An arginine in a loop between two strands, with a tryptophan right beside it, marks this site on an ArsR family transcriptional regulator from Cyanobacterium. The binder is an antibody Fv.

Target: MPSSNLSGMLTCFRALSDPIRLNVINLLQEKEMCVGDICLALKIAQPKLSFHLRVLRESGLLQTRQEGRWIYYRLNPLQFQALIESLAQSASD

Starting Fv: VH: EVQLQQSGPELVKPGASVKMSCKASGYNFTSDAMHWVKQKPGQGLEWIGFIRPKSGTTKYNEKFKGKATLTSDKSSSTAYMELSSLTSKDSAVYYCARGTSPDDSFGYWGQGTTLTVSS VL: DVLMTQTPLSLPVSLGDQASISCRSSQSLEDDLGNTYLEWYLQKPGQSPKLLIYKVSNRFSGVPDRFSGSGSGTDFTLKISRVEAEDLGVYYCFQGTGFPETFGGGTKLEIK

Backbone model:
């Protein structure tokens, strides 16, 4: 969740500053995916991917839902919108 | 009482296909996933995959993609597994197991279907 | 794949003994939401596997309290406080956190 304060925005930009995490975000553009599906698509070992998914989830950029013991990840559009609005504010100056 | 009744033993030739069944009773068939597990004689257990009867959603262990096909029939509360292009490596006992809510643990198992692939 | 290593492979006991079976995973079994899907199954000769323990330490319905599970991360243990004849068979640990789901190789509990 981006905040209007510097700390929350910094957390989101730090979460975005990684090629694996940007690939995850791109992959999730069309639908939610579970860890196993993302591992197969990106050819990444699950412990490594789980670290990156945790970073993105804790930043608020990803949301989860659970079905049985399966965790599905999806983009959080409100968090992305807040970042876009923050950047647009700077550009309008 | 939850029961999973599997179809009887199969003796087949290499190259053939077989479709085995798992009939569920005593719970809401569409509420839980049905999992399938392979056990070769004298060996351990290997997870094949599952089907969620409500949505038709399946997940497969990569080892079994192209080998196993999971389907279900909600009206008869029956899950099916088809194994194709059989070889002697497919000879095993195959179990169905209910993924029990909420944790998807295998609380209830069928009795197993013995498949023998013999040249 | 998550490798599940059980020790010992064979565990001979006298009835009434305590038994302890170890299971070690090749990666942490804690998921992003803090759940650990580590389970124990018993397969008696000629029977289907039966669930004993789910989520590390919870006994499934009808399982006697002489069975207890413990552990975290990559190291897990099943204990049987006083072995009875009905407890003999092969014990499997299982993980449902990683994909694909995997079983351990089994531990045979047998009479000395």
């Amino acid at each position: 969740m981006p905040s209007s304060n510097l700390s929350g925005m910094l957390t989101c930009f730090r979460a975005l500053s990684d090629p694996i995490r940007l690939n995850v975000i791109n992959l999730l553009q069309e639908k939610e995916m579970c860890v196993g599906d993302i591992c197969l698509a990106l050819k990444i070992a699950q412990p490594k991917l789980s670290f990156h998914l945790r970073v993105l989830r804790e930043s608020g950029l990803l949301q989860t839902r659970q079905e049985g013991r399966w965790i599905y990840y999806r983009l959080n559009p409100l968090q992305f919108q807040a970042l876009i609005e923050s950047l647009a504010q700077s550009a309008s100056d | 009482e939850v029961q999973l009744q599997q179809s009887g033993p199969e003796l087949v030739k290499p190259g053939a296909s077989v479709k085995m069944s798992c009939k569920a009773s005593g719970y809401n068939f569409t509420s839980d996933a049905m999992h399938w597990v392979k056990q070769k004689p004298g060996q351990g257990l290997e997870w094949i995959g599952f089907i969620r009867p409500k949505s038709g959603t399946t997940k497969y262990n990569e080892k079994f993609k192209g080998k196993a096909t999971l389907t279900s029939d909600k009206s008869s509360s029956t899950a099916y597994m088809e194994l194709s292009s059989l070889t002697s490596k497919d000879s095993a006992v195959y179990y169905c197991a209910r993924g029990t809510s909420p944790d998807d643990s295998f609380g209830y198992w069928g009795q197993g279907t013995t498949l023998t692939v013999s040249s | 794949d998550v490798l599940m290593t059980q020790t010992p492979l064979s565990l001979p006991v006298s009835l009434g003994d305590q038994a302890s079976i170890s299971c070690r995973s090749s990666q942490s079994l804690e998921d992003d939401l803090g759940n650990t899907y580590l389970e124990w199954y018993l397969q008696k000769p000629g029977q289907s596997p039966k669930l004993l323990i789910y989520k590390v330490s919870n006994r499934f319905s009808g399982v006697p309290d002489r069975f207890s599970g413990s552990g975290s991360g990559t190291d897990f243990t099943l204990k049987i406080s006083r072995v009875e004849a009905e407890d003999l068979g092969v014990y499997y640990c299982f993980q449902g956190t990683g994909f694909p789901e995997t079983f351990g190789g089994g531990t045979k509990l047998e009479i000395k």

Every structure here is a model, and each effect on binding is a computational call on the modelled interface, not a measurement. Numbering is sequential along each chain, and residues without a VH or VL label are the target's. Each mutant is built on and compared with the parent, the best design so far.

At the start, VL Glu39 and VL Glu101 form salt bridges with Arg69, while VL Tyr37 and VL Phe94 lie against it. VH Trp47, VH Phe50 and VL Phe99 gather around Trp70.

Versus the parent, a mutant with leucine in place of VH Phe50, in CDR-H2, is predicted to bind about equally well. Leucine rests against Trp70 as the ring does, so a nonpolar side chain seems sufficient. The parent keeps phenylalanine.

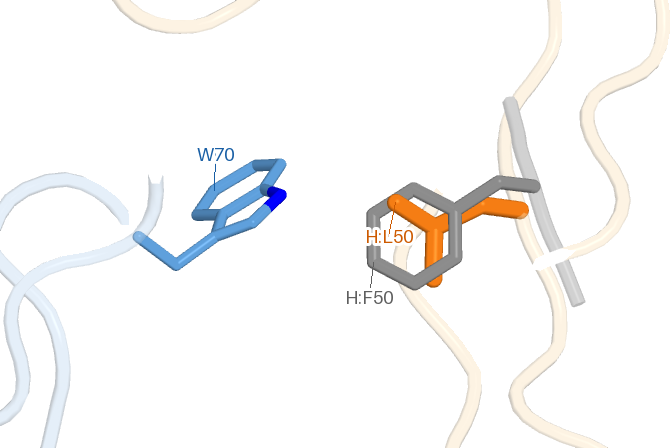
Leucine in place of VH Phe50 beside Trp70, with the old side chain gray, the new one orange and target residues blue. The close-ups each come from a single predicted structure, whose polar contacts are dashed; some don't hold up in repeat predictions, and the text doesn't count them.

Asparagine in place of VL Asp32 and alanine in place of VL Leu33, both in CDR-L1, seem to enhance predicted affinity. Asparagine keeps the hydrogen bond to Tyr73 and trades a backbone bond with Arg57 for bonds to Arg54 and the Ser50 backbone, plausibly because an amide can donate as well as accept. Alanine gives up most of leucine's contact with Ile71, and VH Lys59 gains contact with Cys34. The pair becomes the parent, with the credit undivided.

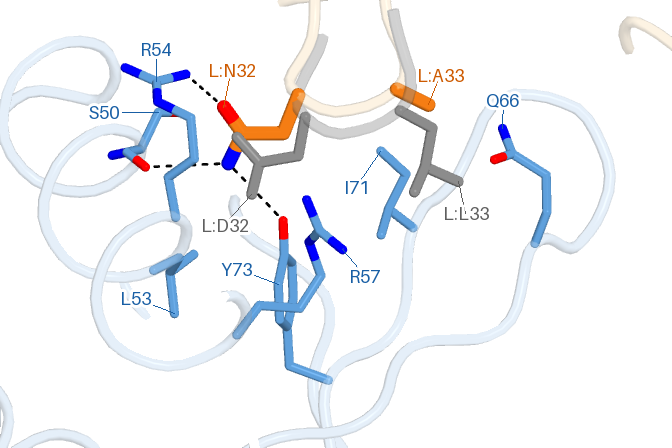
Asparagine and alanine in place of VL Asp32 and VL Leu33, near Ser50, Arg54, Arg57, Ile71 and Tyr73.

The mutant with glutamate in place of VL Tyr37, in CDR-L1, is expected to lose much affinity. Glutamate still touches Arg69 but forms no salt bridge and drops the hydrogen bond to Gln66, while VH Lys59 leaves Cys34 and Trp70. A complementary charge apparently cannot replace the tyrosine's ring and hydroxyl.

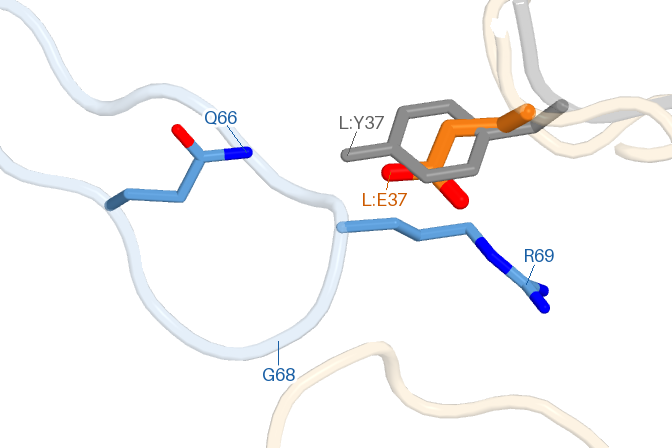
Glutamate in place of VL Tyr37, with Gln66 and Arg69.

Given isoleucine in place of VH Arg52 (CDR-H2) and tyrosine in place of VL Phe99 (CDR-L3), predicted binding drops sharply. The complex cannot be modelled with confidence. Isoleucine cannot make arginine's salt bridge to Glu67, and tyrosine adds a hydroxyl to a ring nestled against Gly36 and Trp70. Either could be responsible.

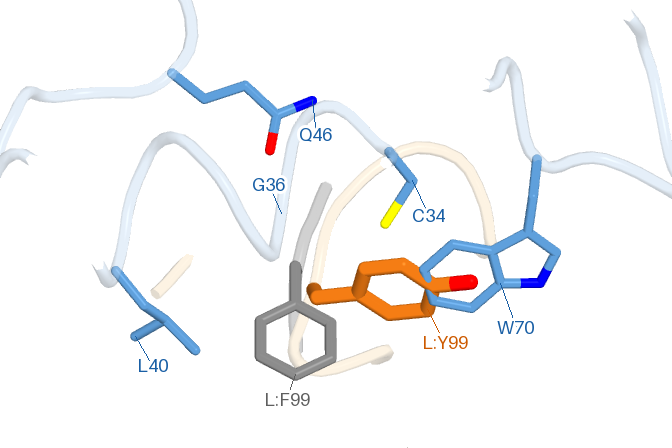
Tyrosine in place of VL Phe99, laid onto the parent's pose near Gly36, Gln46 and Trp70.

Carrying asparagine in place of VL Gly96, in CDR-L3, the modelled complex appears far less stable than the parent's. Glycine only grazes Arg69, and the mutant has no reliable pose. There may be no room for a side chain, or the loop may need glycine's flexibility.

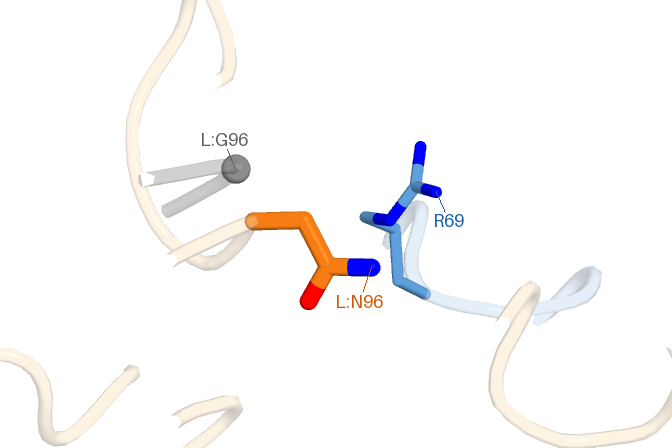
Asparagine in place of VL Gly96, beside Arg69.

The Fv with leucine in place of VL Asp31, in CDR-L1, should by prediction bind far less avidly. Aspartate lies against Ile71, whereas leucine meets Gln46 and Ser50. VL Asn32 loses its bond to the Ser50 backbone, and VH contacts with Cys34 and Leu40 disappear, suggesting that the whole Fv shifts.

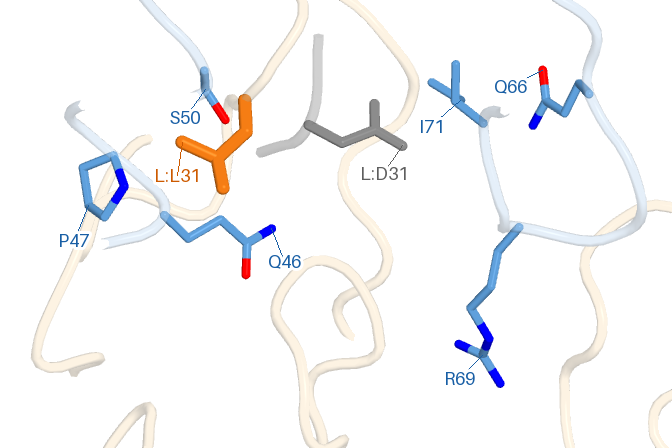
Leucine in place of VL Asp31, with Gln46, Ser50 and Ile71.

Against the parent, leucine in place of VH Pro102, in CDR-H3, is predicted to bind worse. Either residue merely brushes Gly68, so the contacts offer no explanation. Proline may help hold the loop's shape.

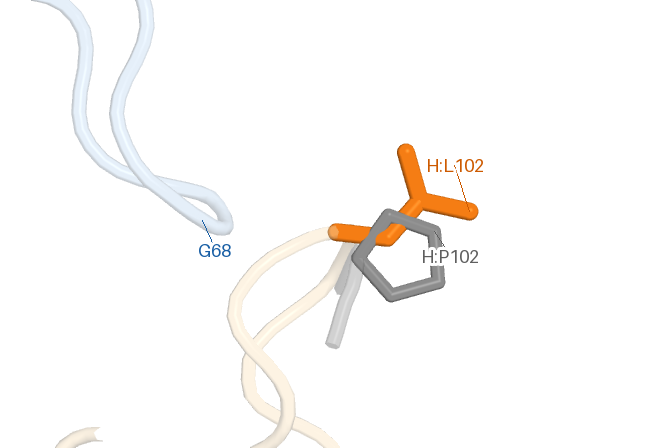
Leucine in place of VH Pro102, near Gly68.

Methionine in place of VL Gly96 seems to diminish predicted affinity greatly. As with asparagine, no dependable pose emerges. A polar and a nonpolar side chain fare alike, which points to space or backbone geometry near Arg69.

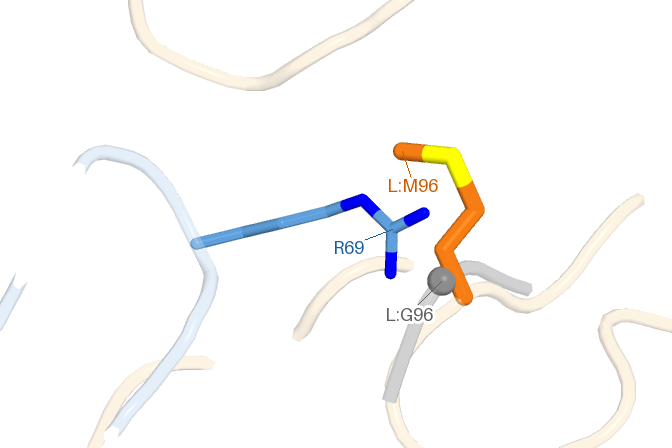
Methionine in place of VL Gly96, beside Arg69.

The mutant with phenylalanine in place of VL Tyr37 and isoleucine in place of VL Phe99 is expected to lose affinity. Phenylalanine stays against Arg69 but lacks the hydroxyl that bonds to Gln66. Isoleucine preserves the contacts with Gly36, Trp70 and Gln46, while VH Lys59 leaves Cys34. The missing hydroxyl is a plausible cause, though the two mutations are not separated.

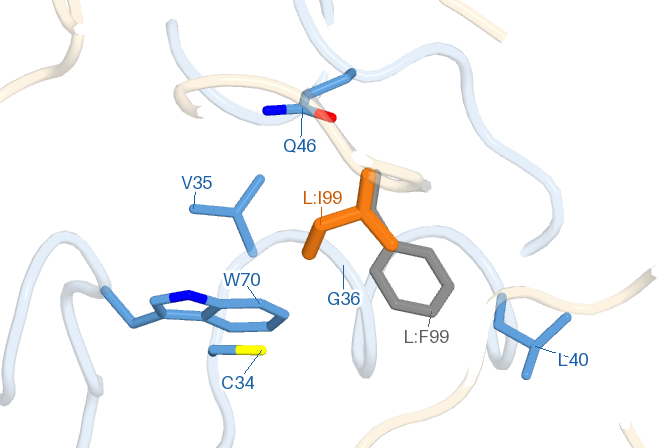
Isoleucine in place of VL Phe99, with Gly36, Gln46 and Trp70.

With methionine in place of VL Gln27, in CDR-L1, predicted binding rises. Glutamine touches only Pro47, while methionine also lies along Gln46. A flexible nonpolar chain probably covers the proline ring and the glutamine's methylenes better than an amide does. This mutant becomes the parent.

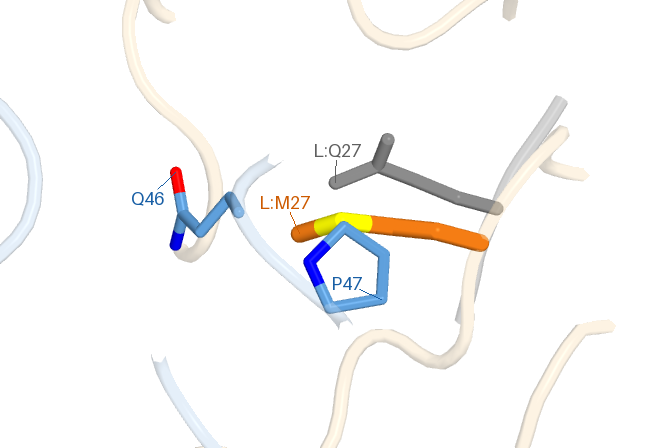
Methionine in place of VL Gln27, with Gln46 and Pro47.

Carrying serine in place of VL Ala33 and arginine in place of VL Tyr37, the modelled complex appears much less stable. Serine picks up a hydrogen bond to Gln66 as position 37 loses its own, and VH Asp104 gains contact with Gly68. The new arginine sits against Arg69, where like charges may repel. Neither mutation is tested alone, but the result fits the other losses of this tyrosine.

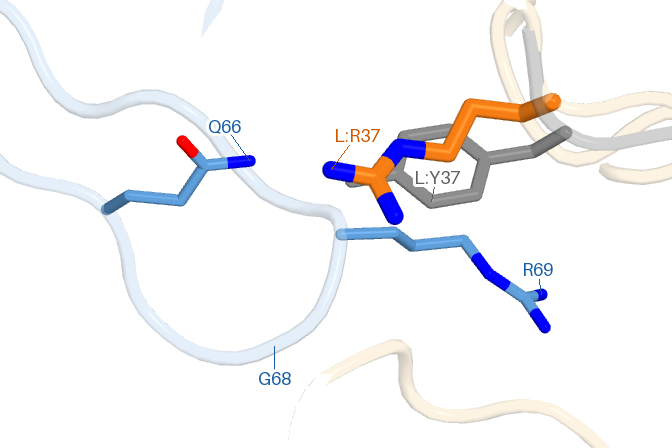
Arginine in place of VL Tyr37, with Gln66 and Arg69.

The Fv with leucine in place of VL Asn32 is expected to bind far less avidly than the parent. Leucine leans on Arg54 and Tyr73 and regains the backbone bond with Arg57, but the amide's bonds to Ser50, Arg54 and Tyr73 are gone. Nonpolar contact seems a poor substitute among these polar groups.

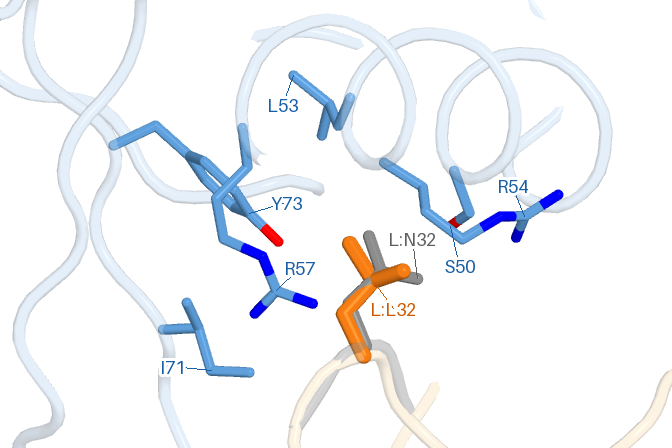
Leucine in place of VL Asn32, with Ser50, Arg54, Arg57 and Tyr73.

Versus the parent, a mutant with histidine in place of VH Asp103 (CDR-H3) and isoleucine in place of VL Gly98 (CDR-L3) is predicted to bind far worse. Histidine, like aspartate, hardly reaches Arg69, though VH Asp104 gains a salt bridge there. Isoleucine presses on Gln46, which glycine only skims. VL Met27 loses Gln46, VL Phe99 loses Trp70, and VH Arg52 loses a bond to the Glu67 backbone. Crowding at Gln46 is plausible, but histidine may contribute.

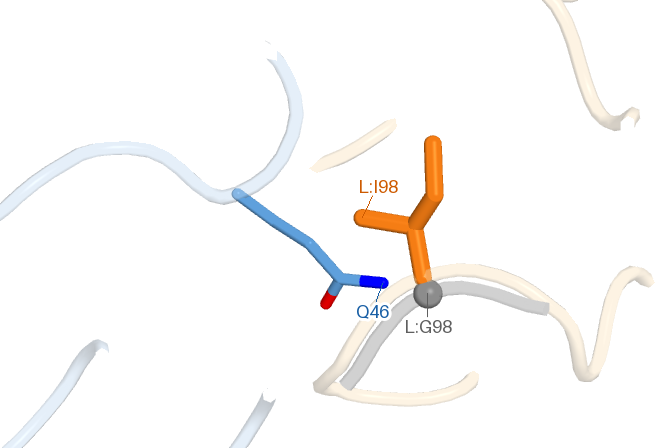
Isoleucine in place of VL Gly98, beside Gln46.

Glutamate in place of VL Asn32 seems to diminish predicted affinity. It touches Arg54 and forms a salt bridge with Arg57, but gives up the amide's hydrogen bonds. Even beside arginines, the short neutral amide appears to fit better than an acid.

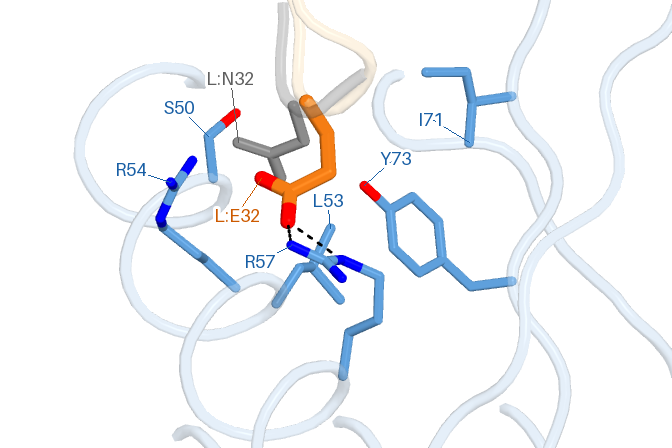
Glutamate in place of VL Asn32, with Ser50, Arg54, Arg57 and Tyr73.

The mutant with aspartate in place of VL Met27 and serine in place of VL Gly96 is expected to lose a great deal of affinity. Its pose is too uncertain for contacts to be read. Aspartate removes the nonpolar cover over Gln46 and Pro47, but given the earlier mutants at VL Gly96, serine alone might suffice.

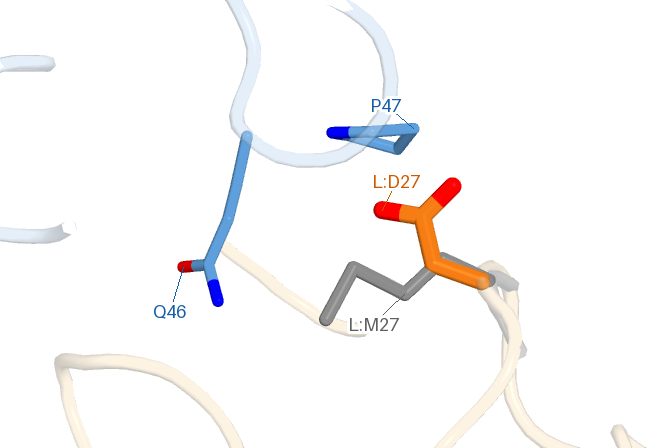
Aspartate in place of VL Met27, laid onto the parent's pose near Gln46 and Pro47.

Given valine in place of VL Thr97, in CDR-L3, predicted binding stays about level. This position bonds to Gln46 through its backbone, which the similarly shaped valine does too, so the hydroxyl seems dispensable. The parent keeps threonine.

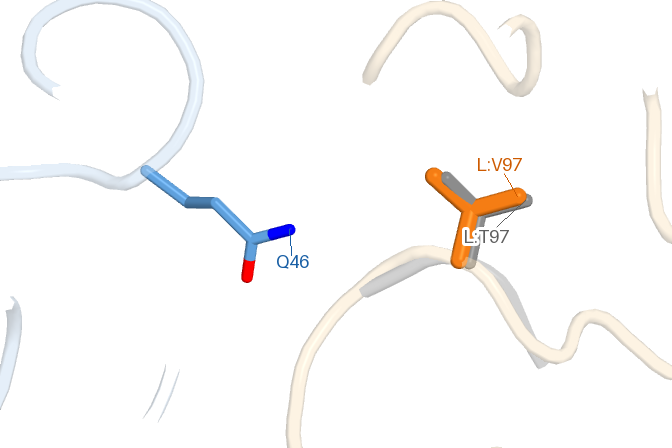
Valine in place of VL Thr97, beside Gln46.

Carrying tyrosine in place of VL Gly98, the modelled complex appears far less stable. The ring lies against Gln46, but VL Met27 and VL Thr97 lose their hold on that residue, and VL Phe94 leaves Arg69. This single mutation supports the idea that bulk here displaces useful neighbours.

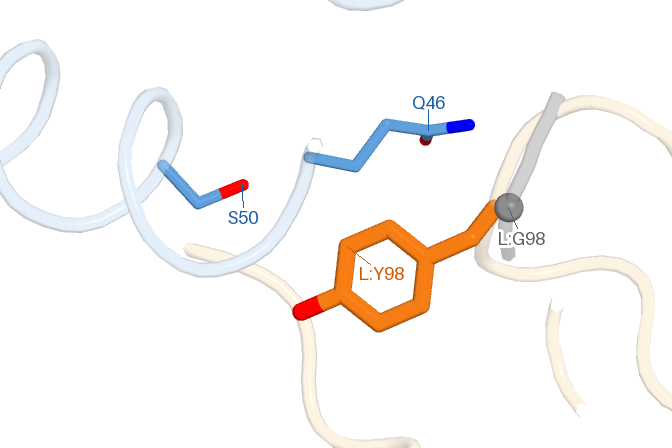
Tyrosine in place of VL Gly98, with Gln46 and Ser50.

The Fv with glutamate in place of VH Thr57, in CDR-H2, should by prediction bind more avidly. Threonine makes no consistent contact, whereas the longer glutamate reaches Tyr72, resting against it and forming a hydrogen bond. VH Arg52 now also bonds to Tyr72, VH Asp104 bonds to Trp70, and VL Glu101 touches Trp70. These gains apparently outweigh the like charge of nearby Glu67, and the mutation is kept.

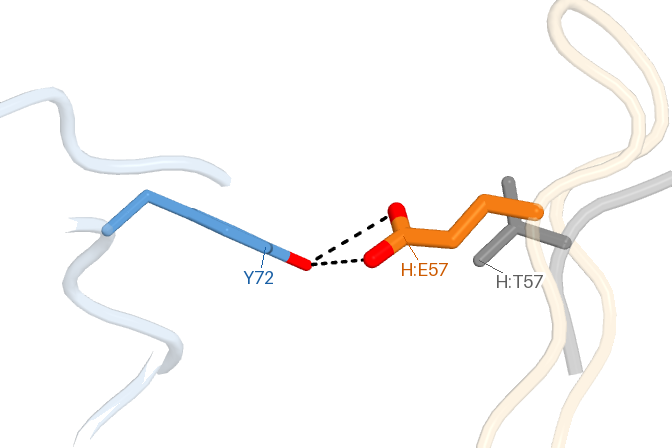
Glutamate in place of VH Thr57, beside Tyr72.

The best design overall carries VH Glu57, VL Met27, VL Asn32 and VL Ala33. Its interface is modelled with confidence, and it is predicted to bind far better than the starting Fv.

Final Fv: VH: EVQLQQSGPELVKPGASVKMSCKASGYNFTSDAMHWVKQKPGQGLEWIGFIRPKSGETKYNEKFKGKATLTSDKSSSTAYMELSSLTSKDSAVYYCARGTSPDDSFGYWGQGTTLTVSS VL: DVLMTQTPLSLPVSLGDQASISCRSSMSLEDNAGNTYLEWYLQKPGQSPKLLIYKVSNRFSGVPDRFSGSGSGTDFTLKISRVEAEDLGVYYCFQGTGFPETFGGGTKLEIK

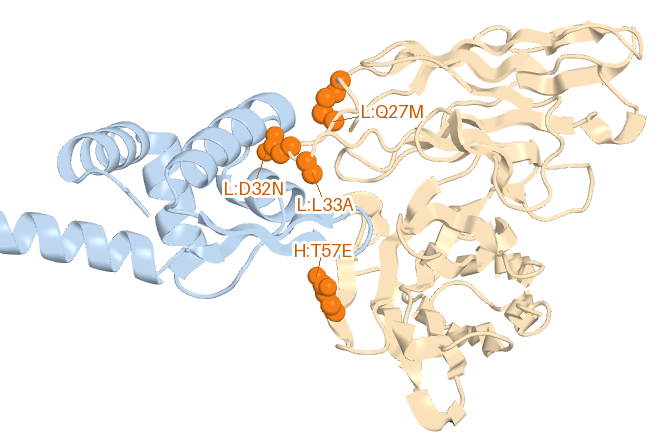
The whole final complex, with the target pale blue, the Fv pale orange and side chains that differ from the start as orange spheres.

The predictions favor a binder that encloses Arg69 and Trp70. Arg69 pairs with acids at VL 39 and 101, and suits a tyrosine at VL 37 that also bonds to Gln66. Trp70 takes nonpolar partners at VH 47, VH 50 and VL 99, with leucine serving as well as phenylalanine at VH 50. The target acids Glu67 and Asp37 meet VH Arg52 and VH Lys59, though neither pairing is tested alone.

Around this core, the models prefer a short amide at VL 32 for Ser50, Arg54 and Tyr73, a flexible nonpolar chain at VL 27 over Gln46 and Pro47, and a glutamate at VH 57 that reaches Tyr72. They disfavor side chains at VL Gly96, bulk at VL Gly98, charge in place of VL Tyr37, and leucine in place of VL Asp31, VL Asn32 or VH Pro102. A new contact or salt bridge tends not to pay when it costs the hydrogen bonds already in place.